A lone histidine sits among glutamates, leucines and valines on a largely helical face of our target, the N-terminal MTTase domain of the ribosomal protein uS12 methylthiotransferase RimO from Anaeromyxobacter sp. The binder is a nanobody. All structures and binding effects here are computed, not measured.

Target: TRVYLHTLGCPKNRVDSEVMLGTLTGAGYRLERDPAQADVIVVNTCGFIESAKEESVDAIVELAGMKQEGRCKKLVVTGCLVQRHAEELSAELPEVDHFLGTGAYAEIARVVSDAQA

Starting nanobody: EVQLLESGGGLVQAGDSLRLSCAASGRTDSIKGMGWFRQAPGKEREFVAAILRLLGLKYYADSVKGRFTISRDNAKNTVYLQMNSLKPEDTAIYYCAAGASLSRRKVRNPNYVDYWGQGTQVTVSS

Computed backbone of the complex, before any changes:
């Protein structure tokens, strides 16, 4: 199972992404650098300012296209945009299989493992 | 089906302001974004502005940024385009547009528009 991790925004998100990458490799997942070839896509969002919200939503919508145009079986969205807007995002983005808040990064391997082929 | 009804067009002088309205009716639950395109004589329809239902995100064409403001009244399923500092090159038929797209790239592309209004003429004289 190949995982693409898309990190948006700030240095804090980069650190959180490195933690998630470590967790995923420790669970045996392979990292993929081409979202079109990934079985699982994880988007680590930023929502501190309006432009970061725009970038995060754009990335989610664009990468959700990989469920039809690529190989993506599961789309996971995490980060601070999720922490603040989980209900609205869930209602408007049914393509997203899982939303994780900022306190749940350690659960990433378990959430990704629910992606059965 | 969705029906879009524009209003507010007219003839004004350069520097004036106008406010366009677009009311959506019918089966509007599938509409994820609304906006405006315009078409000058002899030219293709071009994107002006859009507002998404998700988080109220707004997008503008570079040529109108800072002069035009899009807004939405969710209770009335109506979007507004406040056009300030109008220029003769803003002269066009303005079309309300609606669709299911949440993508910035797709909302700017007329091929992804699901519903069009009939258009309202805006004429800006020098």
């Amino acid at each position: 199972t190949r995982v693409y991790l898309h990190t948006l925004g700030c240095p804090k998100n980069r650190v959180d992404s490195e933690v998630m990458l470590g967790t995923l490799t420790g669970a045996g997942y392979r990292l993929e650098r081409d979202p079109a070839q990934a079985d699982v896509i994880v988007v680590n969002t930023c929502g501190f300012i309006e432009s970061a919200k725009e970038e995060s939503v754009d990335a989610i919508v664009e990468l959700a296209g990989m469920k039809q145009e690529g190989r993506c079986k599961k789309l996971v969205v995490t980060g601070c945009l999720v922490q603040r807007h989980a209900e609205e995002l869930s209602a408007e983005l049914p393509e997203v299989d899982h939303f994780l808040g900022t306190g749940a990064y350690a659960e990433i391997a378990r959430v990704v493992s629910d992606a059965q082929a | 089906e969705v029906q879009l009804l524009e209003s507010g067009g007219g003839l004004v002088q350069a520097g004036d302001s106008l406010r366009l309205s677009c009311a959506a009716s019918g089966r509007t639950d599938s509409i994820k974004g609304m906006g405006w395109f315009r078409q000058a004589p002899g030219k293709e329809r071009e994107f002006v502005a859009a507002i998404l239902r998700l988080l109220g995100l707004k997008y503008y064409a570079d040529s109108v940024k800072g002069r035009f403001t899009i807004s939405r009244d969710n209770a009335k399923n109506t979007v507004y385009l406040q056009m300030n500092s109008l220029k003769p090159e803003d002269t066009a038929i303005y079309y309300c547009a609606a669709g299911a797209s949440l993508s910035r790239r797709k909302v700017r592309n007329p091929n992804y528009v699901d519903y069009w209004g009939q258009g309202t003429q805006v004429t800006v004289s020098s």

Numbering runs sequentially along each chain, without antibody conventions. Every mutation is in the nanobody, and each round is compared with the template, the best design so far. The starting template has no reliable docked pose.

## Round 1

Arginine 53 to asparagine and leucine 55 to tryptophan in CDR2, with arginine 105 to histidine in CDR3, are predicted to weaken binding. Neither design docks convincingly, so contacts cannot say why.

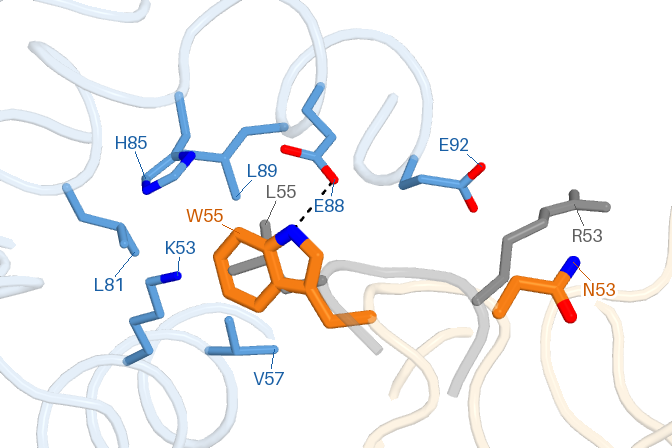
The mutations at 53 and 55 near target His85, Glu88 and Glu92, with old side chains gray, new ones orange and target residues blue. Here and below, any dashes link polar atoms that lie close in one sampled model; the text goes by what most predictions agree on, which may be fewer bonds.

## Round 2

For lysine 32 to isoleucine in CDR1, leucine 55 to methionine and leucine 57 to glycine, the predicted effect is negative. A positive charge and a hydrophobic side chain disappear, but the pose remains too uncertain to interpret.

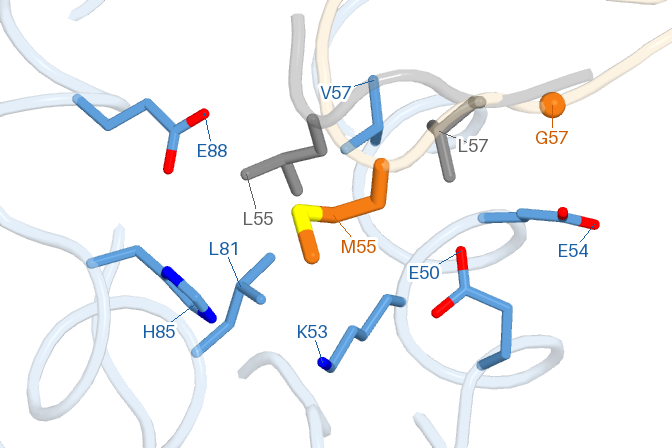
Leucine 55 to methionine and leucine 57 to glycine, with target Glu50, Val57 and His85.

## Round 3

Changing leucines 54, 55 and 57 to phenylalanine is predicted to weaken binding. CDR2 stays hydrophobic and grows bulkier, without finding a dependable position.

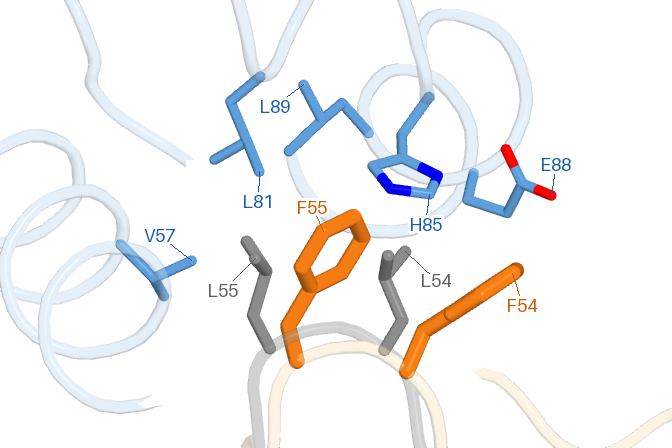
The phenylalanine mutations at 54 and 55 near target Val57, Leu81 and Leu89, with the old binder laid onto the new pose.

## Round 4

Tyrosine 59 to histidine, in CDR2, and arginine 105 to glutamine have a negative predicted effect. There are again no trustworthy contacts to explain it.

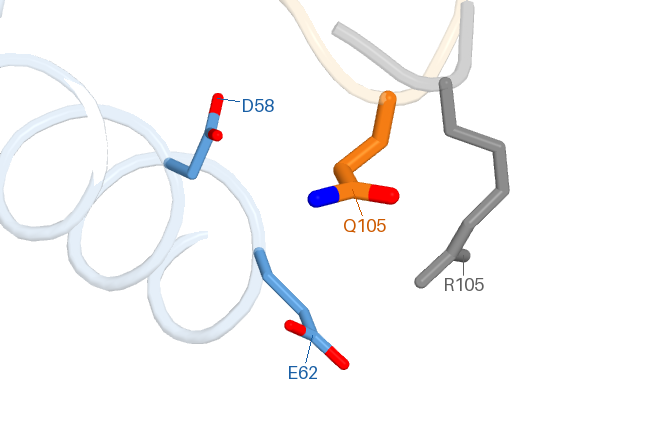
Arginine 105 to glutamine, with target Asp58 and Glu62.

## Round 5

With leucine 54 to histidine and leucine 55 to lysine, binding is predicted to weaken. The more polar CDR2 still leaves the docking unresolved.

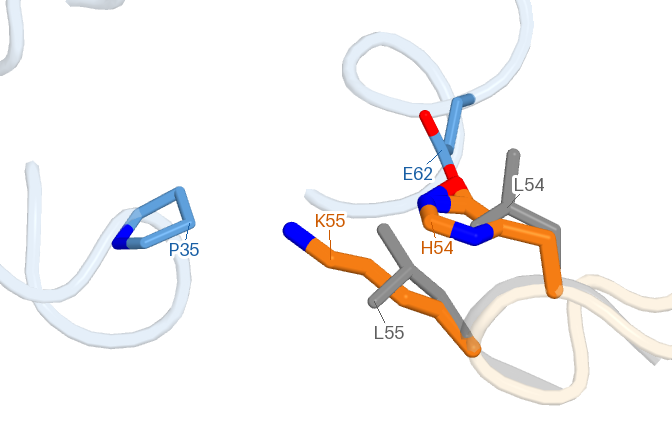
The mutations at 54 and 55 near target Pro35 and Glu62, with the old binder laid onto the new pose.

## Round 6

Glycine 33 to serine, arginine 53 to serine and lysine 106 to glutamine are predicted to strengthen binding greatly. A credible pose appears, in which Ser53 hydrogen-bonds to target Glu92, while Ser33 and Gln106 make no lasting contact. A short hydroxyl side chain may suit close approach to that carboxylate, though no mutation can be credited alone. All three enter the template.

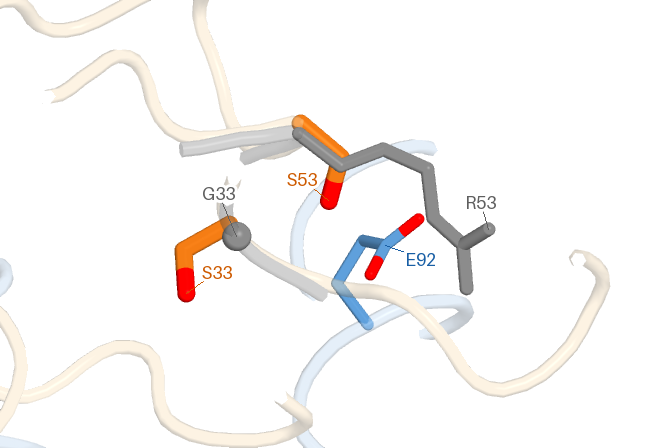
Arginine 53 to serine and glycine 33 to serine, with target Glu92.

## Round 7

The predicted effect of serine 53 to aspartate with arginine 105 to lysine is negative. Asp53 loses the hydrogen bond to target Glu92 and only grazes Glu88, plausibly because like charges repel. Lys105 brushes target Asp58 and Glu62 without keeping arginine's salt bridge to Glu62. New packing of binder Ser103 against Asp58 apparently does not compensate.

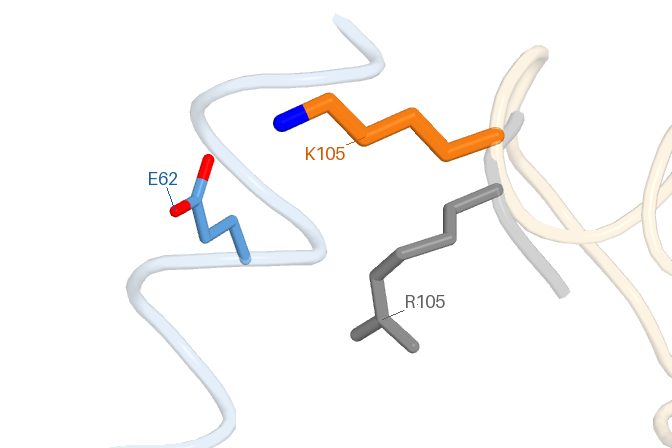
Arginine 105 to lysine, with target Glu62.

## Round 8

Lysine 32 to arginine, paired with arginine 105 to serine, is predicted to weaken binding. Position 32 trades a salt bridge with target Glu92 for a hydrogen bond to its backbone, and Ser105 gives up the bridge to Glu62. Binder Leu55 also stops packing against target Glu88. The lost charge pairs are a likely cost.

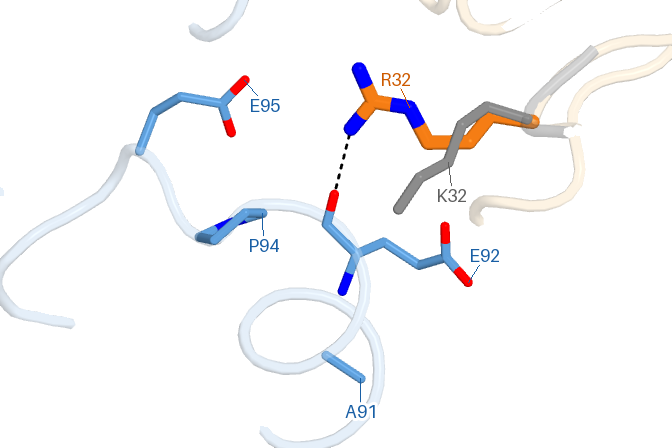
Lysine 32 to arginine, with target Glu92 and Glu95.

## Round 9

Leucine 54 to serine, serine 103 to asparagine and arginine 104 to glutamate have a strongly negative predicted effect. No reliable pose survives. In the template, Leu54 nestles against target Val57, Glu88, Leu89, Glu92 and Leu93, Ser103 makes only glancing contact, and Arg104 holds target Asp58 by a salt bridge and a backbone hydrogen bond. Serine probably cannot fill the hydrophobic patch, and glutamate would repel Asp58.

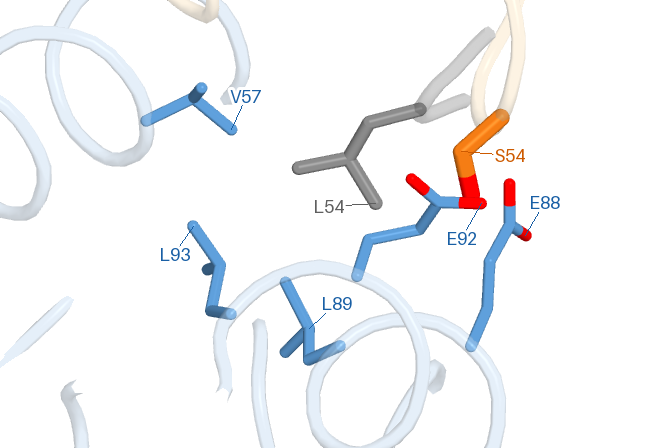
Leucine 54 to serine near target Val57, Leu89 and Leu93, with the variant laid onto the template's pose.

## Round 10

Lysine 32 to arginine with leucine 54 to isoleucine leaves predicted binding essentially unchanged. Arg32 replaces the salt bridge to target Glu92 with a bond to its backbone and a bridge to Glu95. Ile54 keeps leucine's partners except target Glu88, against which binder Leu55 also stops packing. The patch seems to tolerate an equally large aliphatic residue, but the template stays as it is.

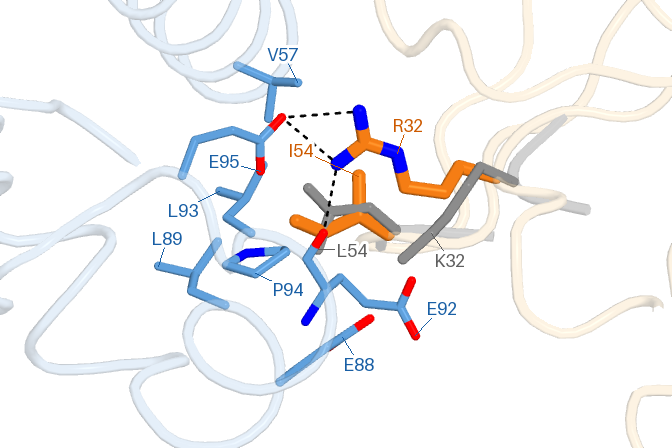
Leucine 54 to isoleucine and lysine 32 to arginine, with target Val57, Leu89, Glu92 and Glu95.

## Round 11

Binding is predicted to weaken with aspartate 29 to serine, serine 53 to arginine and alanine 100 to serine. Positions 29 and 100 make no steady contact before or after. Despite its complementary charge, Arg53 merely skims target Glu92, and binder Lys32 loses its bridge there. Binder Leu54 leaves target Val57 and Leu89, gaining a backbone hydrogen bond to Glu92, while binder Leu102 settles against Glu92 and Leu93. The longer side chain at 53 may be displacing the loops.

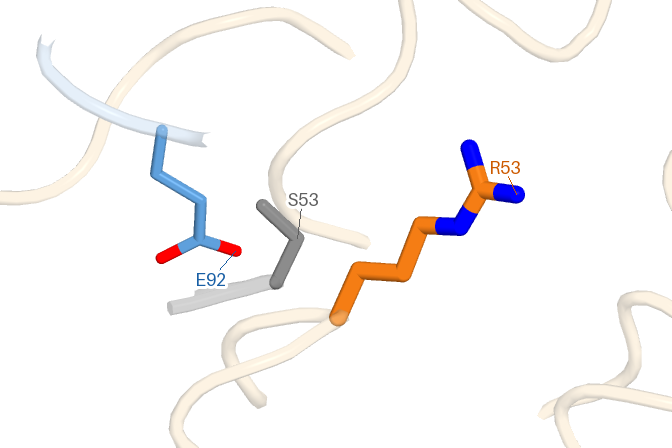
Serine 53 to arginine, with target Glu92.

## Round 12

For lysine 32 to arginine with serine 101 to glycine, the predicted effect is positive. Arg32 again swaps the bridge to target Glu92 for a bond to its backbone and a bridge to Glu95. Position 101 stays out of steady contact, yet binder Leu57, Leu102 and Ser103 gain packing against target Glu50, Val61 and Asp58, respectively, while binder Leu55 loses its packing with Glu88. Arg32 brought no net gain in earlier pairings, so glycine's flexibility may help CDR3 settle, but neither mutation is tested alone. Both join the template.

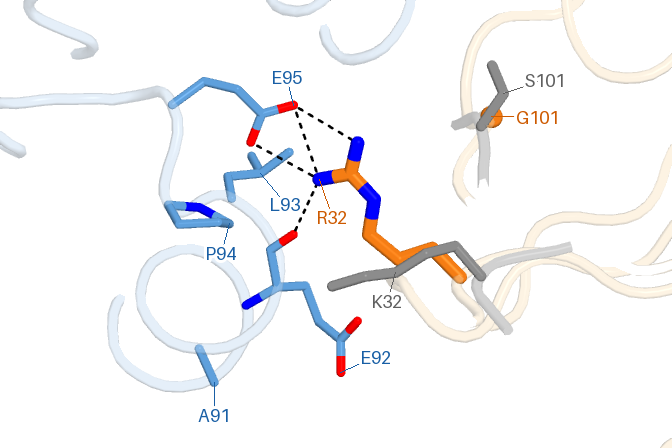
Lysine 32 to arginine and serine 101 to glycine, with target Glu92 and Glu95.

## Round 13

Arginine 32 to histidine, leucine 54 to valine and arginine 104 to glutamate are predicted to weaken binding sharply. The docking becomes unreliable. Template Arg104 bridges target Glu54 and Asp58, so glutamate would face two like charges. Histidine is poorly suited to replace the bridge to Glu95, and valine may underfill the hydrophobic patch.

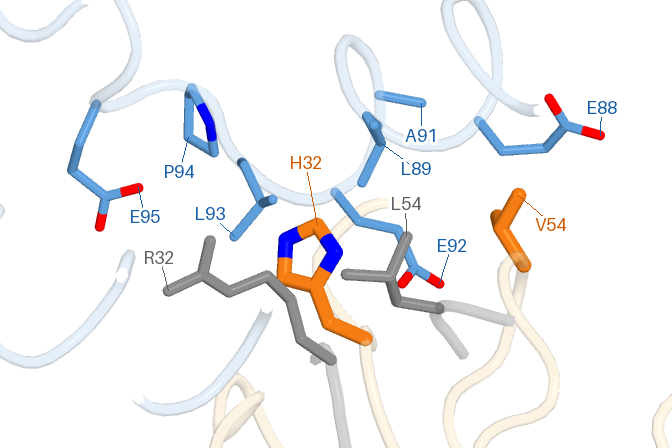
Leucine 54 to valine and arginine 32 to histidine, with target Leu89, Leu93 and Glu95.

## Round 14

Serine 53 to glycine, leucine 102 to proline and arginine 105 to asparagine give a large negative predicted effect. The pose is lost. Glycine lacks the hydroxyl that bonds to target Glu92, and proline may distort CDR3 where Leu102 rested on target Val61. Arg105 has no steady contact in this template, so its part is unclear.

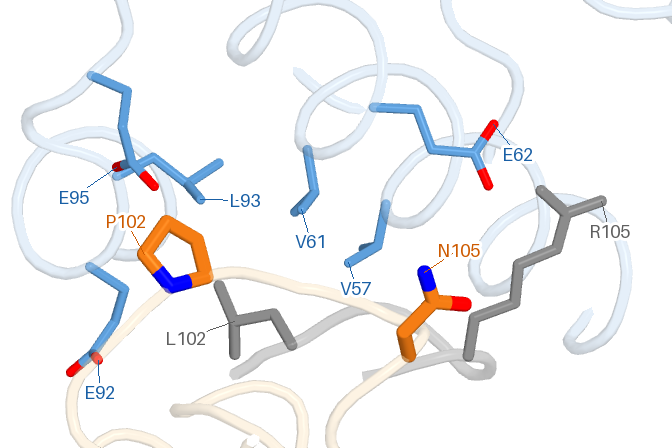
The mutations at 102 and 105 near target Val61 and Glu62, with the variant laid onto the template's pose.

## Round 15

With arginine 32 to tyrosine, serine 53 to histidine and arginine 105 to histidine, predicted binding is far weaker. No convincing pose remains. Tyrosine cannot form a salt bridge with target Glu95, and His53 may crowd Glu92 where serine fitted.

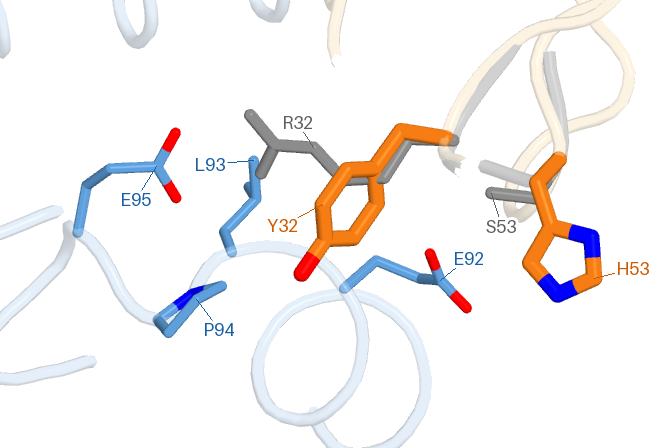
The mutations at 32 and 53 near target Glu92 and Glu95, with the variant laid onto the template's pose.

## Round 16

The predicted effect of arginine 32 to tryptophan, leucine 54 to alanine and serine 103 to arginine is strongly negative. This variant also lacks a dependable pose. Tryptophan removes the charge facing target Glu95, alanine probably leaves the hydrophobic patch unfilled, and arginine may be too bulky where Ser103 lay against target Asp58 and Val61.

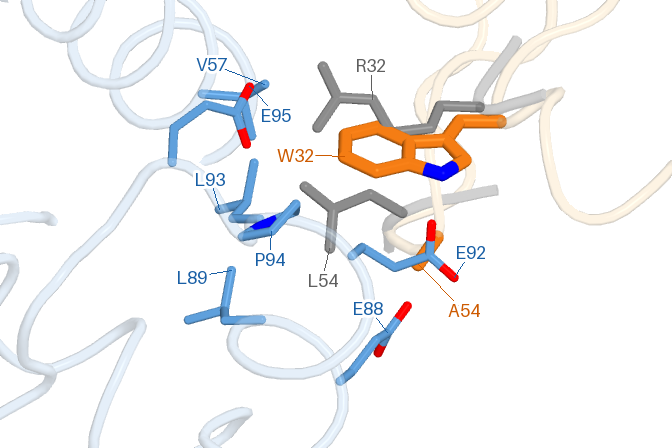
The mutations at 54 and 32 near target Leu89, Leu93 and Glu95, with the variant laid onto the template's pose.

## What the target wants

The best design comes from round 12 and carries Arg32, Ser33, Ser53, Gly101 and Gln106. It is predicted to bind far better than the start, with moderate confidence in its interface.

Final nanobody: EVQLLESGGGLVQAGDSLRLSCAASGRTDSIRSMGWFRQAPGKEREFVAAILSLLGLKYYADSVKGRFTISRDNAKNTVYLQMNSLKPEDTAIYYCAAGAGLSRRQVRNPNYVDYWGQGTQVTVSS

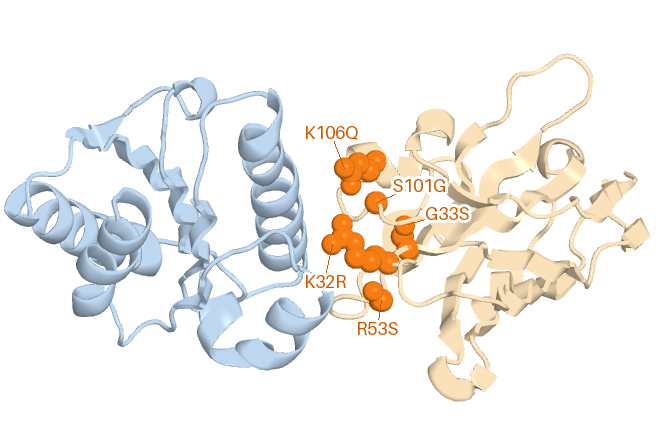
The final complex, with the target pale blue, the binder pale orange and side chains that differ from the start as orange spheres.

The predictions favor an aliphatic center flanked by positive charges. Binder position 54 suits leucine, or perhaps isoleucine, against target Val57, Leu89 and Leu93. Around it, binder Leu55 covers target Lys53, Leu81 and His85, while binder Leu57 and Tyr59 meet target Glu54, and binder Leu102 and Ser103 lie against target Val61. On the acidic flanks, the models favor arginine at 104 for target Glu54 and Asp58, arginine or lysine at 32 for the Glu92 and Glu95 region, and a small hydrogen-bond donor, serine, at 53 for Glu92.

They disfavor acidic residues at 53 or 104, bulk at 53, smaller side chains at 54, aromatics at 32 and proline at 102. Because every round combines mutations, each of these preferences remains an inference.